Q: The target is the HRDC domain-containing protein of Lactococcus formosensis: MNRGLLKMRRLSGGCFAFGLSGDGLAHLLNPKPLLAQPPEFSRADILRFEQELTLFEQLRVWRSHATRRLRERYLGLQVFEVATNFILKRIAHERPHTMEDLDDYGLSEEVLKNYGKEILELIHEAD

The starting binder is a nanobody, numbered sequentially: EVQLVESGGGVVQPGGSLRLSCVASRIIFRNHAMAWYRQTPGNQRDWLATIISERLKFYADSVKGRFTVSRDNAKNTVYLQMNSLRPEDTALYYCRDEVLDYWGQGTLVTVSS

Predicted starting complex, target first:
């Protein structure tokens, strides 16, 4: 049986990949080129886009686990309070490799202190 | 059309070990976060472990230190190594793709003397 969160995740698959603000993930769907000839993407470009999406999805699952652990102290904590989707998309695209680099993404000091190394491990393994 | 297939279940004595495998039947598995759950009759599925990457793993307290999750992306396979098994570990064990919300059919583990 699907949970409400998983059902929302399925319903938001397109929404998730392409939030209202538009970003690098939008090019995976090519919404702009549909009115003109789409640009050709090399196999390397396609691989990089797939790796970026994969890292973003890993970060979303990481965020769910981090949120669950933090709820032991912060009742009712939401996943976006740990890290917004925009923060995760930026991380997946830019791949900060140090805690110092990661500090610039708007994560709270508590998230960075307790979980920053987990984020960096995912980034390091994605490379 | 089952996309995830668990195997490796069976009957083992208390204190024994088993290794479960979960094979993805198509390429949706590479680098997806994968999880293991178990279920006894009349109860909800209990989360056991999640592997997000080869190194980033999470475990339920009830199995921490006894169970280890791992993956072999070249084979589209996730493993659950279960050591120091107890009768209360008797259950139907499922793997799950946490990104796509796909479940396998399960493999039965029975721990009895």
């Amino acid at each position: 049986m699907n949970r409400g969160l998983l059902k929302m995740r399925r319903l938001s698959g397109g929404c998730f990949a392409f939030g209202l603000s538009g970003d690098g993930l939008a090019h995976l769907l090519n919404p702009k080129p549909l009115l003109a000839q789409p640009p050709e993407f090399s196999r390397a470009d396609i691989l990089r886009f797939e790796q970026e999406l994969t890292l973003f999805e890993q970060l979303r699952v990481w965020r769910s686990h981090a949120t669950r652990r933090l709820r032991e102290r912060y009742l009712g904590l939401q996943v976006f309070e740990v890290a917004t989707n925009f923060i995760l998309k930026r991380i997946a695209h830019e791949r900060p490799h140090t805690m110092e680099d990661l500090d610039d993404y708007g994560l709270s000091e508590e998230v960075l202190k307790n979980y920053g190394k987990e984020i960096l491990e995912l980034i390091h393994e994605a490379d | 059309e089952v996309q995830l297939v668990e195997s490796g279940g069976g009957v083992v004595q208390p204190g024994g070990s088993l290794r479960l495998s979960c094979v993805a039947s198509r390429i949706i598995f590479r680098n997806h976060a994968m999880a293991w759950y178990r279920q006894t009759p009349g109860n909800q599925r209990d989360w056991l472990a999640t592997i997000i990457s080869e190194r980033l793993k999470f475990y339920a307290d009830s199995v921490k230190g006894r169970f280890t999750v791992s993956r072999d992306n070249a084979k589209n396979t996730v493993y659950l190594q279960m050591n120091s098994l107890r009768p209360e570990d008797t259950a139907l064990y499922y793997c799950r793709d946490e990104v796509l919300d796909y479940w396998g059919q399960g493999t039965l583990v029975t721990v009895s003397s």

A: All structures here are computed, and every change in binding reflects a model's assessment of the interface rather than a measurement.

Q: What does Ala33→Arg/Phe58→Asp do to the binder? Ala33 in CDR1 rests on target Val61, and Phe58 in CDR2 lies against target His65, Arg69 and Glu118.

A: Predicted affinity decreases sharply, and the model cannot place the binder reliably. Arginine may crowd Val61, while aspartate gives up a broad ring and could repel Glu118.

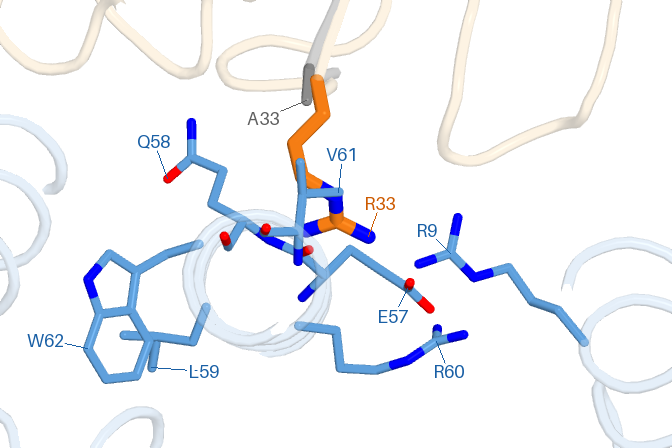
Ala33→Arg overlaid on the earlier pose near target Gln58 and Val61, with the old side chain gray, the new one orange and target residues blue. Only one of the repeated predictions is pictured each time, with dashes for its possible hydrogen bonds; only those that persist from model to model count as bonds in the text.

Q: And Asn31→His/Phe58→Thr/Glu98→Asp? Asn31 in CDR1 touches target Thr54 and hydrogen-bonds to target Gln58 through the backbone. Phe58 covers His65, and Glu98 in CDR3 grazes Val61.

A: This is predicted to bind much worse, with no dependable pose. Losing the ring again is a plausible cause, but the three replacements cannot be separated.

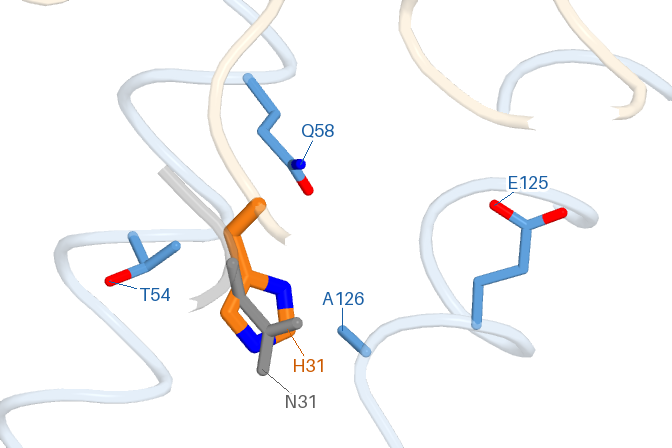
Asn31→His near target Thr54 and Gln58.

Q: What about Arg30→Gly/Val99→Thr? Arg30 in CDR1 makes no lasting contact, while Val99 in CDR3 leans on target Glu57.

A: The predicted effect is negative, and the binding position becomes uncertain. Glycine might loosen CDR1, or threonine might be too polar for valine's spot.

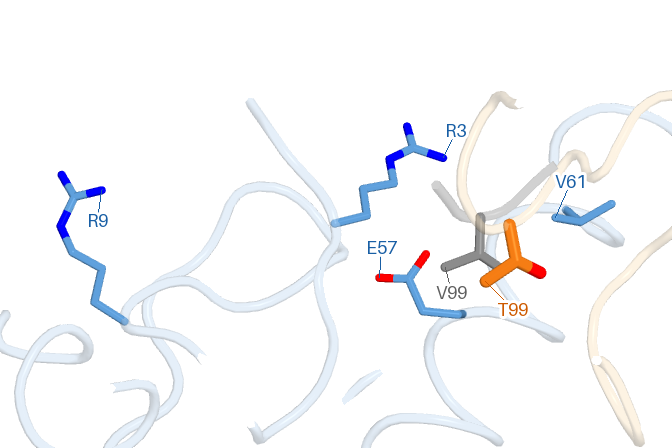
Val99→Thr near target Glu57 and Val61.

Q: How does Glu54→Asn/Leu56→Tyr/Val99→Ala fare? In CDR2, Glu54 sits near the like-charged target Glu125, and Leu56 nestles against target Glu118 and Leu122. Val99 meets Glu57.

A: It is predicted to be strongly deleterious, leaving no trustworthy pose. Any relief of repulsion may be outweighed by tyrosine's bulk or alanine's shorter reach.

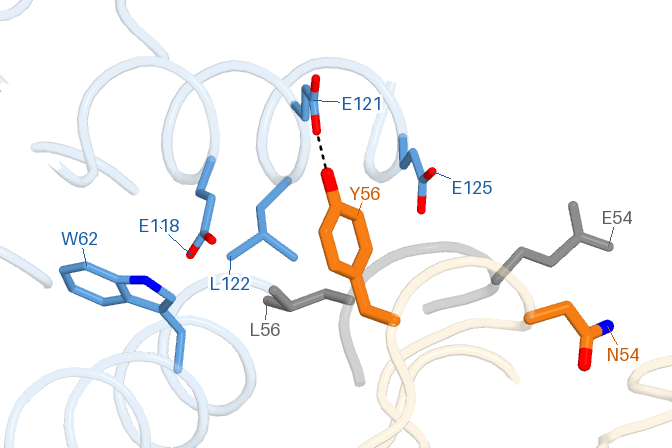
Leu56→Tyr/Glu54→Asn near target Glu118, Leu122 and Glu125.

Q: Take Phe58→Ser/Val99→Ile, where the old residues touch the target's His65, Arg69 and Glu118, and its Glu57, respectively.

A: Predicted affinity falls steeply, and no clear binding mode emerges. Isoleucine is a conservative change, so suspicion falls on the small, polar serine.

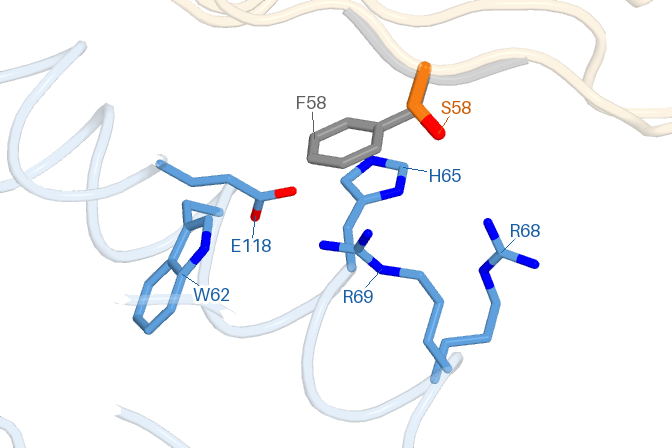
Phe58→Ser overlaid on the earlier pose near target His65, Arg69 and Glu118.

Q: What of Arg55→Asn/Phe58→Tyr? Arg55 in CDR2 lies along target Glu121 and Glu125, with a backbone hydrogen bond to the latter. Phe58 rests on the His65 patch.

A: The pair is predicted to be neutral, so the starting design remains the running best. Asn55 hydrogen-bonds to Glu121, and Tyr58 keeps His65 and Arg69 while hydrogen-bonding to Glu118. The pose shifts, and binder Ala33 gains a backbone bond to target Gln58 as binder Ile52 loses its hold there. Gains and losses apparently cancel.

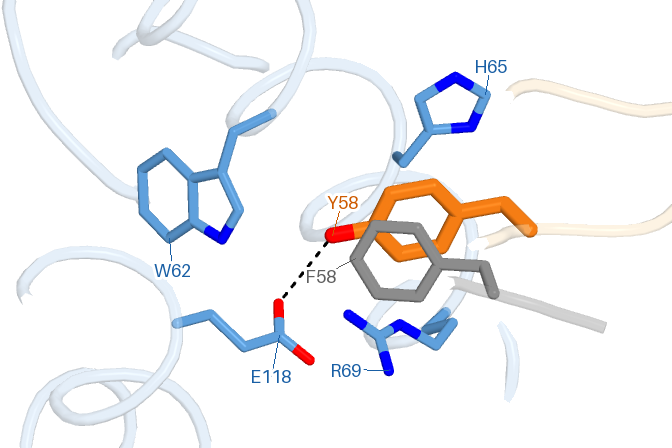
Phe58→Tyr near target His65, Arg69 and Glu118.

Q: And Ile52→Met/Phe58→Gln? Ile52 in CDR2 fits among target Gln58, Val61, Trp62 and Leu122, with a backbone bond to Gln58. Phe58 covers the neighboring His65.

A: The design is predicted to bind far worse and has no settled placement. Flexible methionine may fill this hydrophobic site poorly, and glutamine again makes binder position 58 polar.

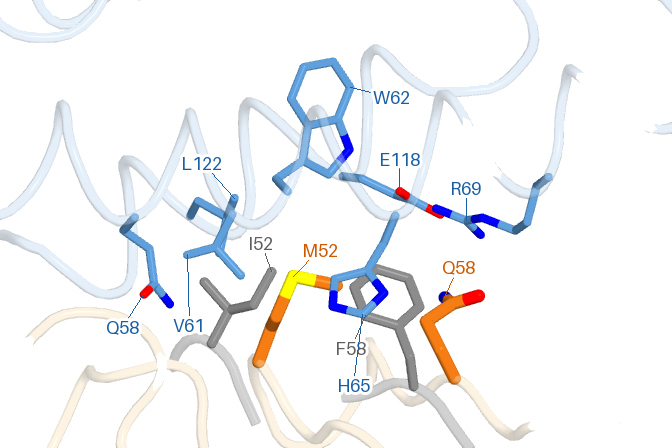
Ile52→Met/Phe58→Gln near target Val61, Trp62, His65 and Leu122.

Q: What happens with Arg55→Ser/Asp101→Pro? Arg55 spans target Glu121 and Glu125, while Asp101 in CDR3 has no regular partner.

A: Predicted affinity is essentially unchanged. Ser55 hydrogen-bonds to Glu125, Pro101 stays clear of the target, and Ile52 loses its backbone bond to Gln58. A small polar residue seems able to stand in for arginine here.

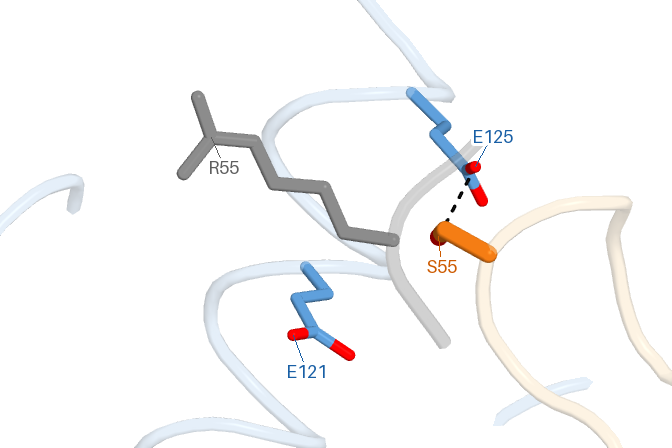
Arg55→Ser near target Glu121 and Glu125.

Q: Consider Ile52→Ser/Ser53→Gln. Ile52 fills the site by target Trp62 and Leu122, and its CDR2 neighbor Ser53 hydrogen-bonds to target Glu125.

A: The predicted effect is strongly negative, with the pose unresolved. Serine probably leaves the hydrophobic site underfilled, and glutamine may be too long to reproduce the bond.

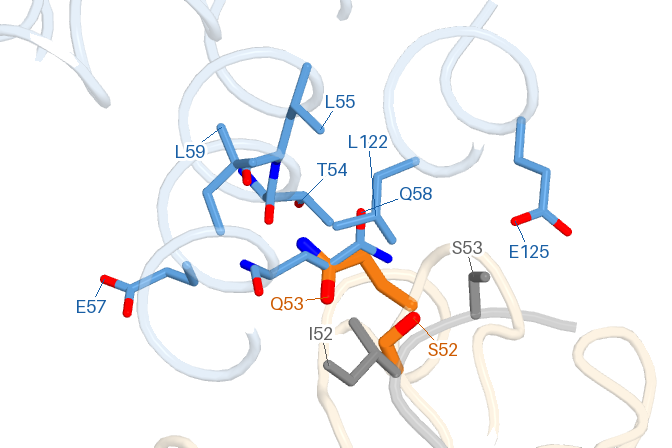
Ile52→Ser/Ser53→Gln overlaid on the earlier pose near target Gln58, Leu122 and Glu125.

Q: How about Asn31→Asp/Leu100→Pro? Asn31 meets target Thr54 and Gln58, whereas Leu100 in CDR3 has no persistent contact.

A: This is predicted to be deleterious, and the placement is doubtful. Aspartate brings negative charge toward an acidic surface, and proline could distort CDR3; either might be responsible.

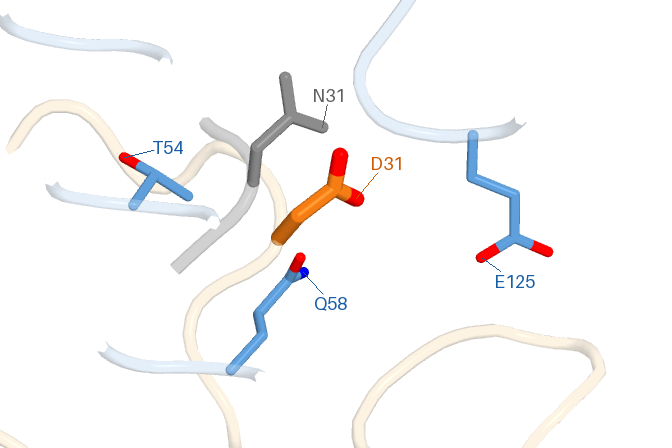
Asn31→Asp near target Thr54, Gln58 and Glu125.

Q: And Phe58→Gly/Arg96→Ile/Val99→Tyr? Phe58 lies on target His65 and Val99 on target Glu57, while Arg96 in CDR3 has no stable partner.

A: Predicted affinity drops heavily, without a credible pose. Glycine removes the side chain covering His65, and tyrosine may be too large beside Glu57.

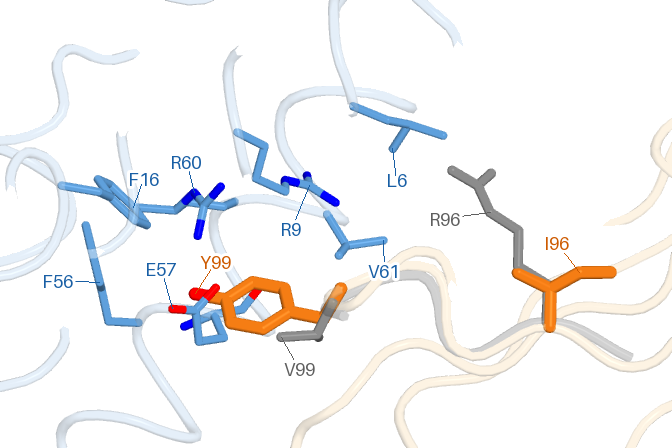
Val99→Tyr/Arg96→Ile overlaid on the earlier pose near target Glu57, Arg60 and Val61.

Q: What does Asn31→Gly/Ala33→Pro/Leu100→Asp do? Asn31 contacts target Thr54 and Gln58, Ala33 touches target Val61, and Leu100 holds nothing steadily.

A: It is predicted to bind much better and becomes the running best. Gly31 keeps the backbone bond to Gln58, Pro33 presses on both Gln58 and Val61, and Asp100 stays unengaged. Binder Arg55 also gains a salt bridge to Glu121. Proline may add packing and stiffen CDR1, though the credit belongs to the set.

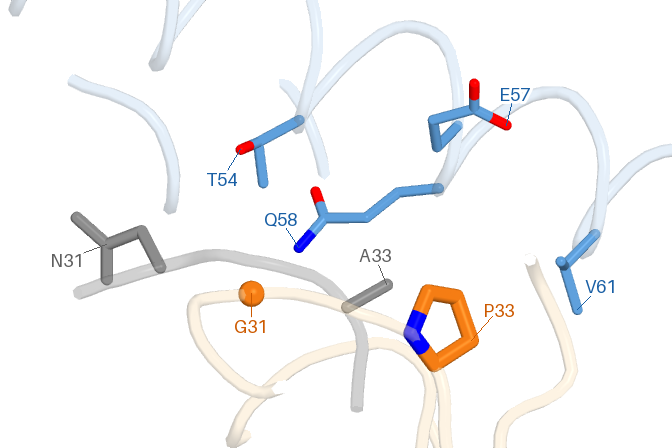
Ala33→Pro/Asn31→Gly near target Gln58 and Val61.

Q: On that background, what about Arg55→Gly/Leu56→Trp? Arg55 now forms salt bridges with target Glu121 and Glu125, and Leu56 sits against Glu118 and Leu122.

A: The predicted effect is large and negative. Gly55 only brushes Glu125, while Trp56 touches Glu118, Glu121 and Leu122. Tryptophan's wider contact apparently cannot repay the lost polar bonds, and its bulk may itself be a burden.

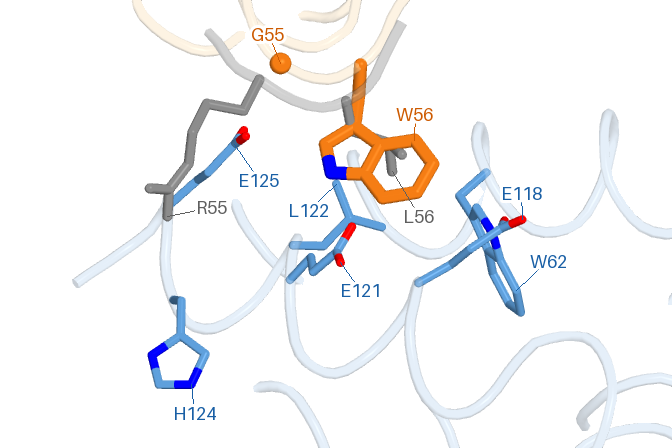
Leu56→Trp/Arg55→Gly near target Glu118, Glu121, Leu122 and Glu125.

Q: And Arg55→Lys/Glu98→Gly, where Arg55 pairs with those two target glutamates and Glu98 skims Val61?

A: Predicted affinity holds about level, so neither replacement is kept. Lys55 retains the Glu121 salt bridge and the backbone bond to Glu125, and Gly98 still only skims Val61. The pose shifts, bringing binder Ile28 onto target Glu50. Keeping the positive charge probably preserves most of arginine's role.

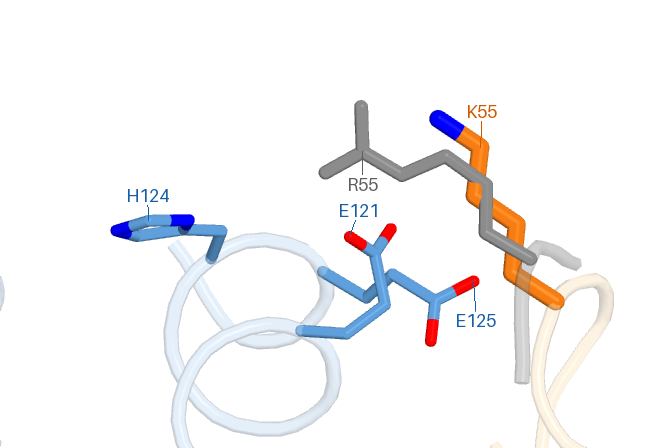
Arg55→Lys near target Glu121 and Glu125.

Q: What about Phe29→Val/His32→Arg? Neither CDR1 residue touches the target consistently.

A: The pair is predicted to be beneficial and joins the running best. Neither new residue makes a lasting contact either, so the contacts do not explain the gain.

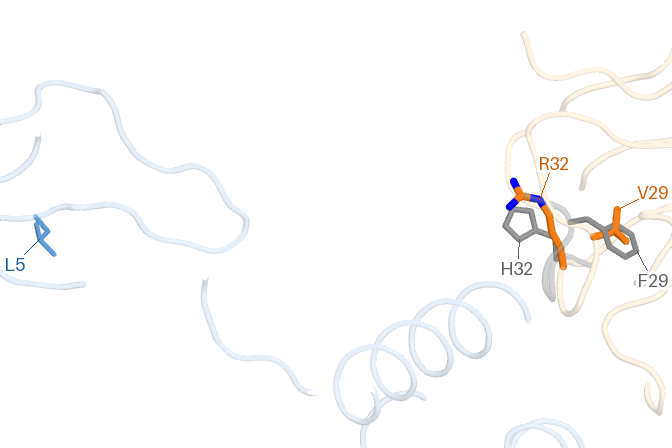
Phe29→Val/His32→Arg, with target Leu5.

Q: How does Gly31→Ala/Phe58→Leu fare? Gly31 has its backbone bond to target Gln58, and Phe58 still meets target His65, Arg69 and Glu118.

A: Predicted affinity increases, making this the running best. Ala31 keeps the bond, Leu58 rests on His65 alone, and binder Glu98 gains a hydrogen bond to His65. Binder position 58 thus seems to need hydrophobic bulk rather than a ring, although alanine may contribute by steadying CDR1.

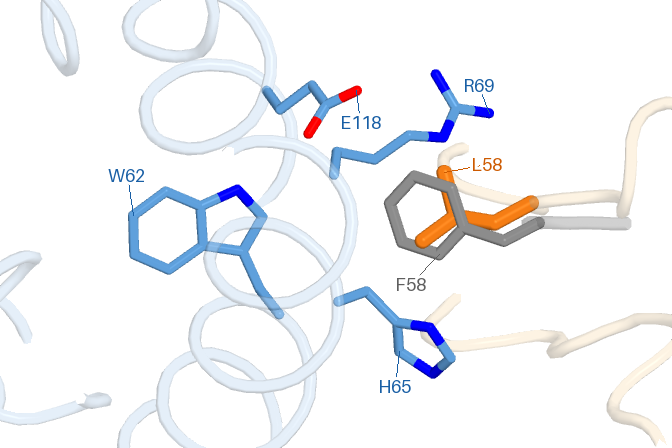
Phe58→Leu near target His65, Arg69 and Glu118.

Q: And Ile28→Ser/Ala31→Asn? Ile28 in CDR1 has no regular contact, and Ala31 bonds to target Gln58 through the backbone.

A: This is predicted to be neutral and is not carried forward. Ser28 stays free of the target, and Asn31 makes the same bond, which suggests the backbone matters more there than the side chain.

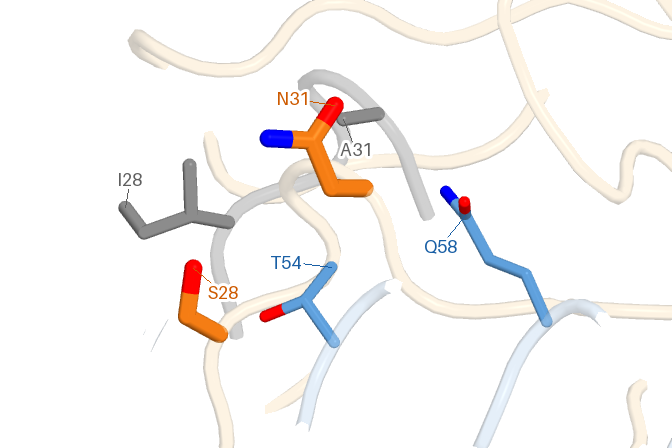
Ala31→Asn/Ile28→Ser near target Thr54 and Gln58.

Q: Which design is best overall?

A: The one carrying Phe29→Val/Asn31→Ala/His32→Arg/Ala33→Pro/Phe58→Leu/Leu100→Asp relative to the start. It is predicted to bind far better, with a confidently modelled interface: EVQLVESGGGVVQPGGSLRLSCVASRIIVRARPMAWYRQTPGNQRDWLATIISERLKLYADSVKGRFTVSRDNAKNTVYLQMNSLRPEDTALYYCRDEVDDYWGQGTLVTVSS

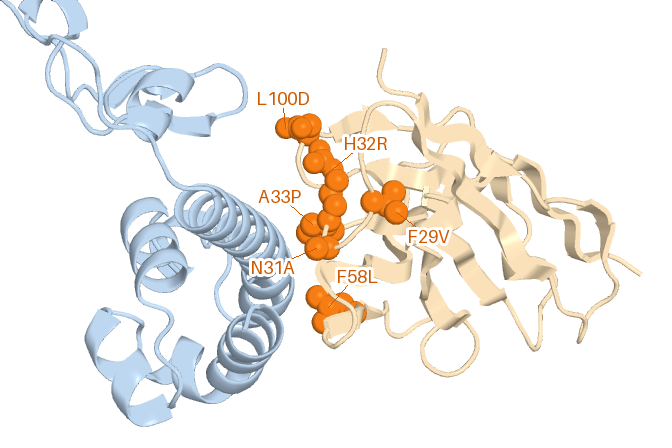
The final complex, with the target pale blue, the binder pale orange and side chains that differ from the start as orange spheres.

Q: What does this target want from a binder?

A: The predictions favor a hydrophobic center on its helices: binder Ile52 among target Val61, Trp62 and Leu122, Leu56 beside Leu122, Pro33 on Val61, and Trp47 and Leu58 on His65. Around it, binder residues 31 and 52 make backbone bonds to target Gln58, Thr50 and Glu98 hydrogen-bond to His65, and Val99 meets Glu57 and Arg60. The acidic edge at target Glu121 and Glu125 suits binder Ser53 and a positive or hydrogen-bonding side chain at 55.

The predictions disfavor designs with small or polar nonaromatic residues at binder position 58, aromatics at 56, glycine at 55, arginine at 33, or replacements of Ile52 or Val99. Every design changes several residues at once, so these preferences remain inferences.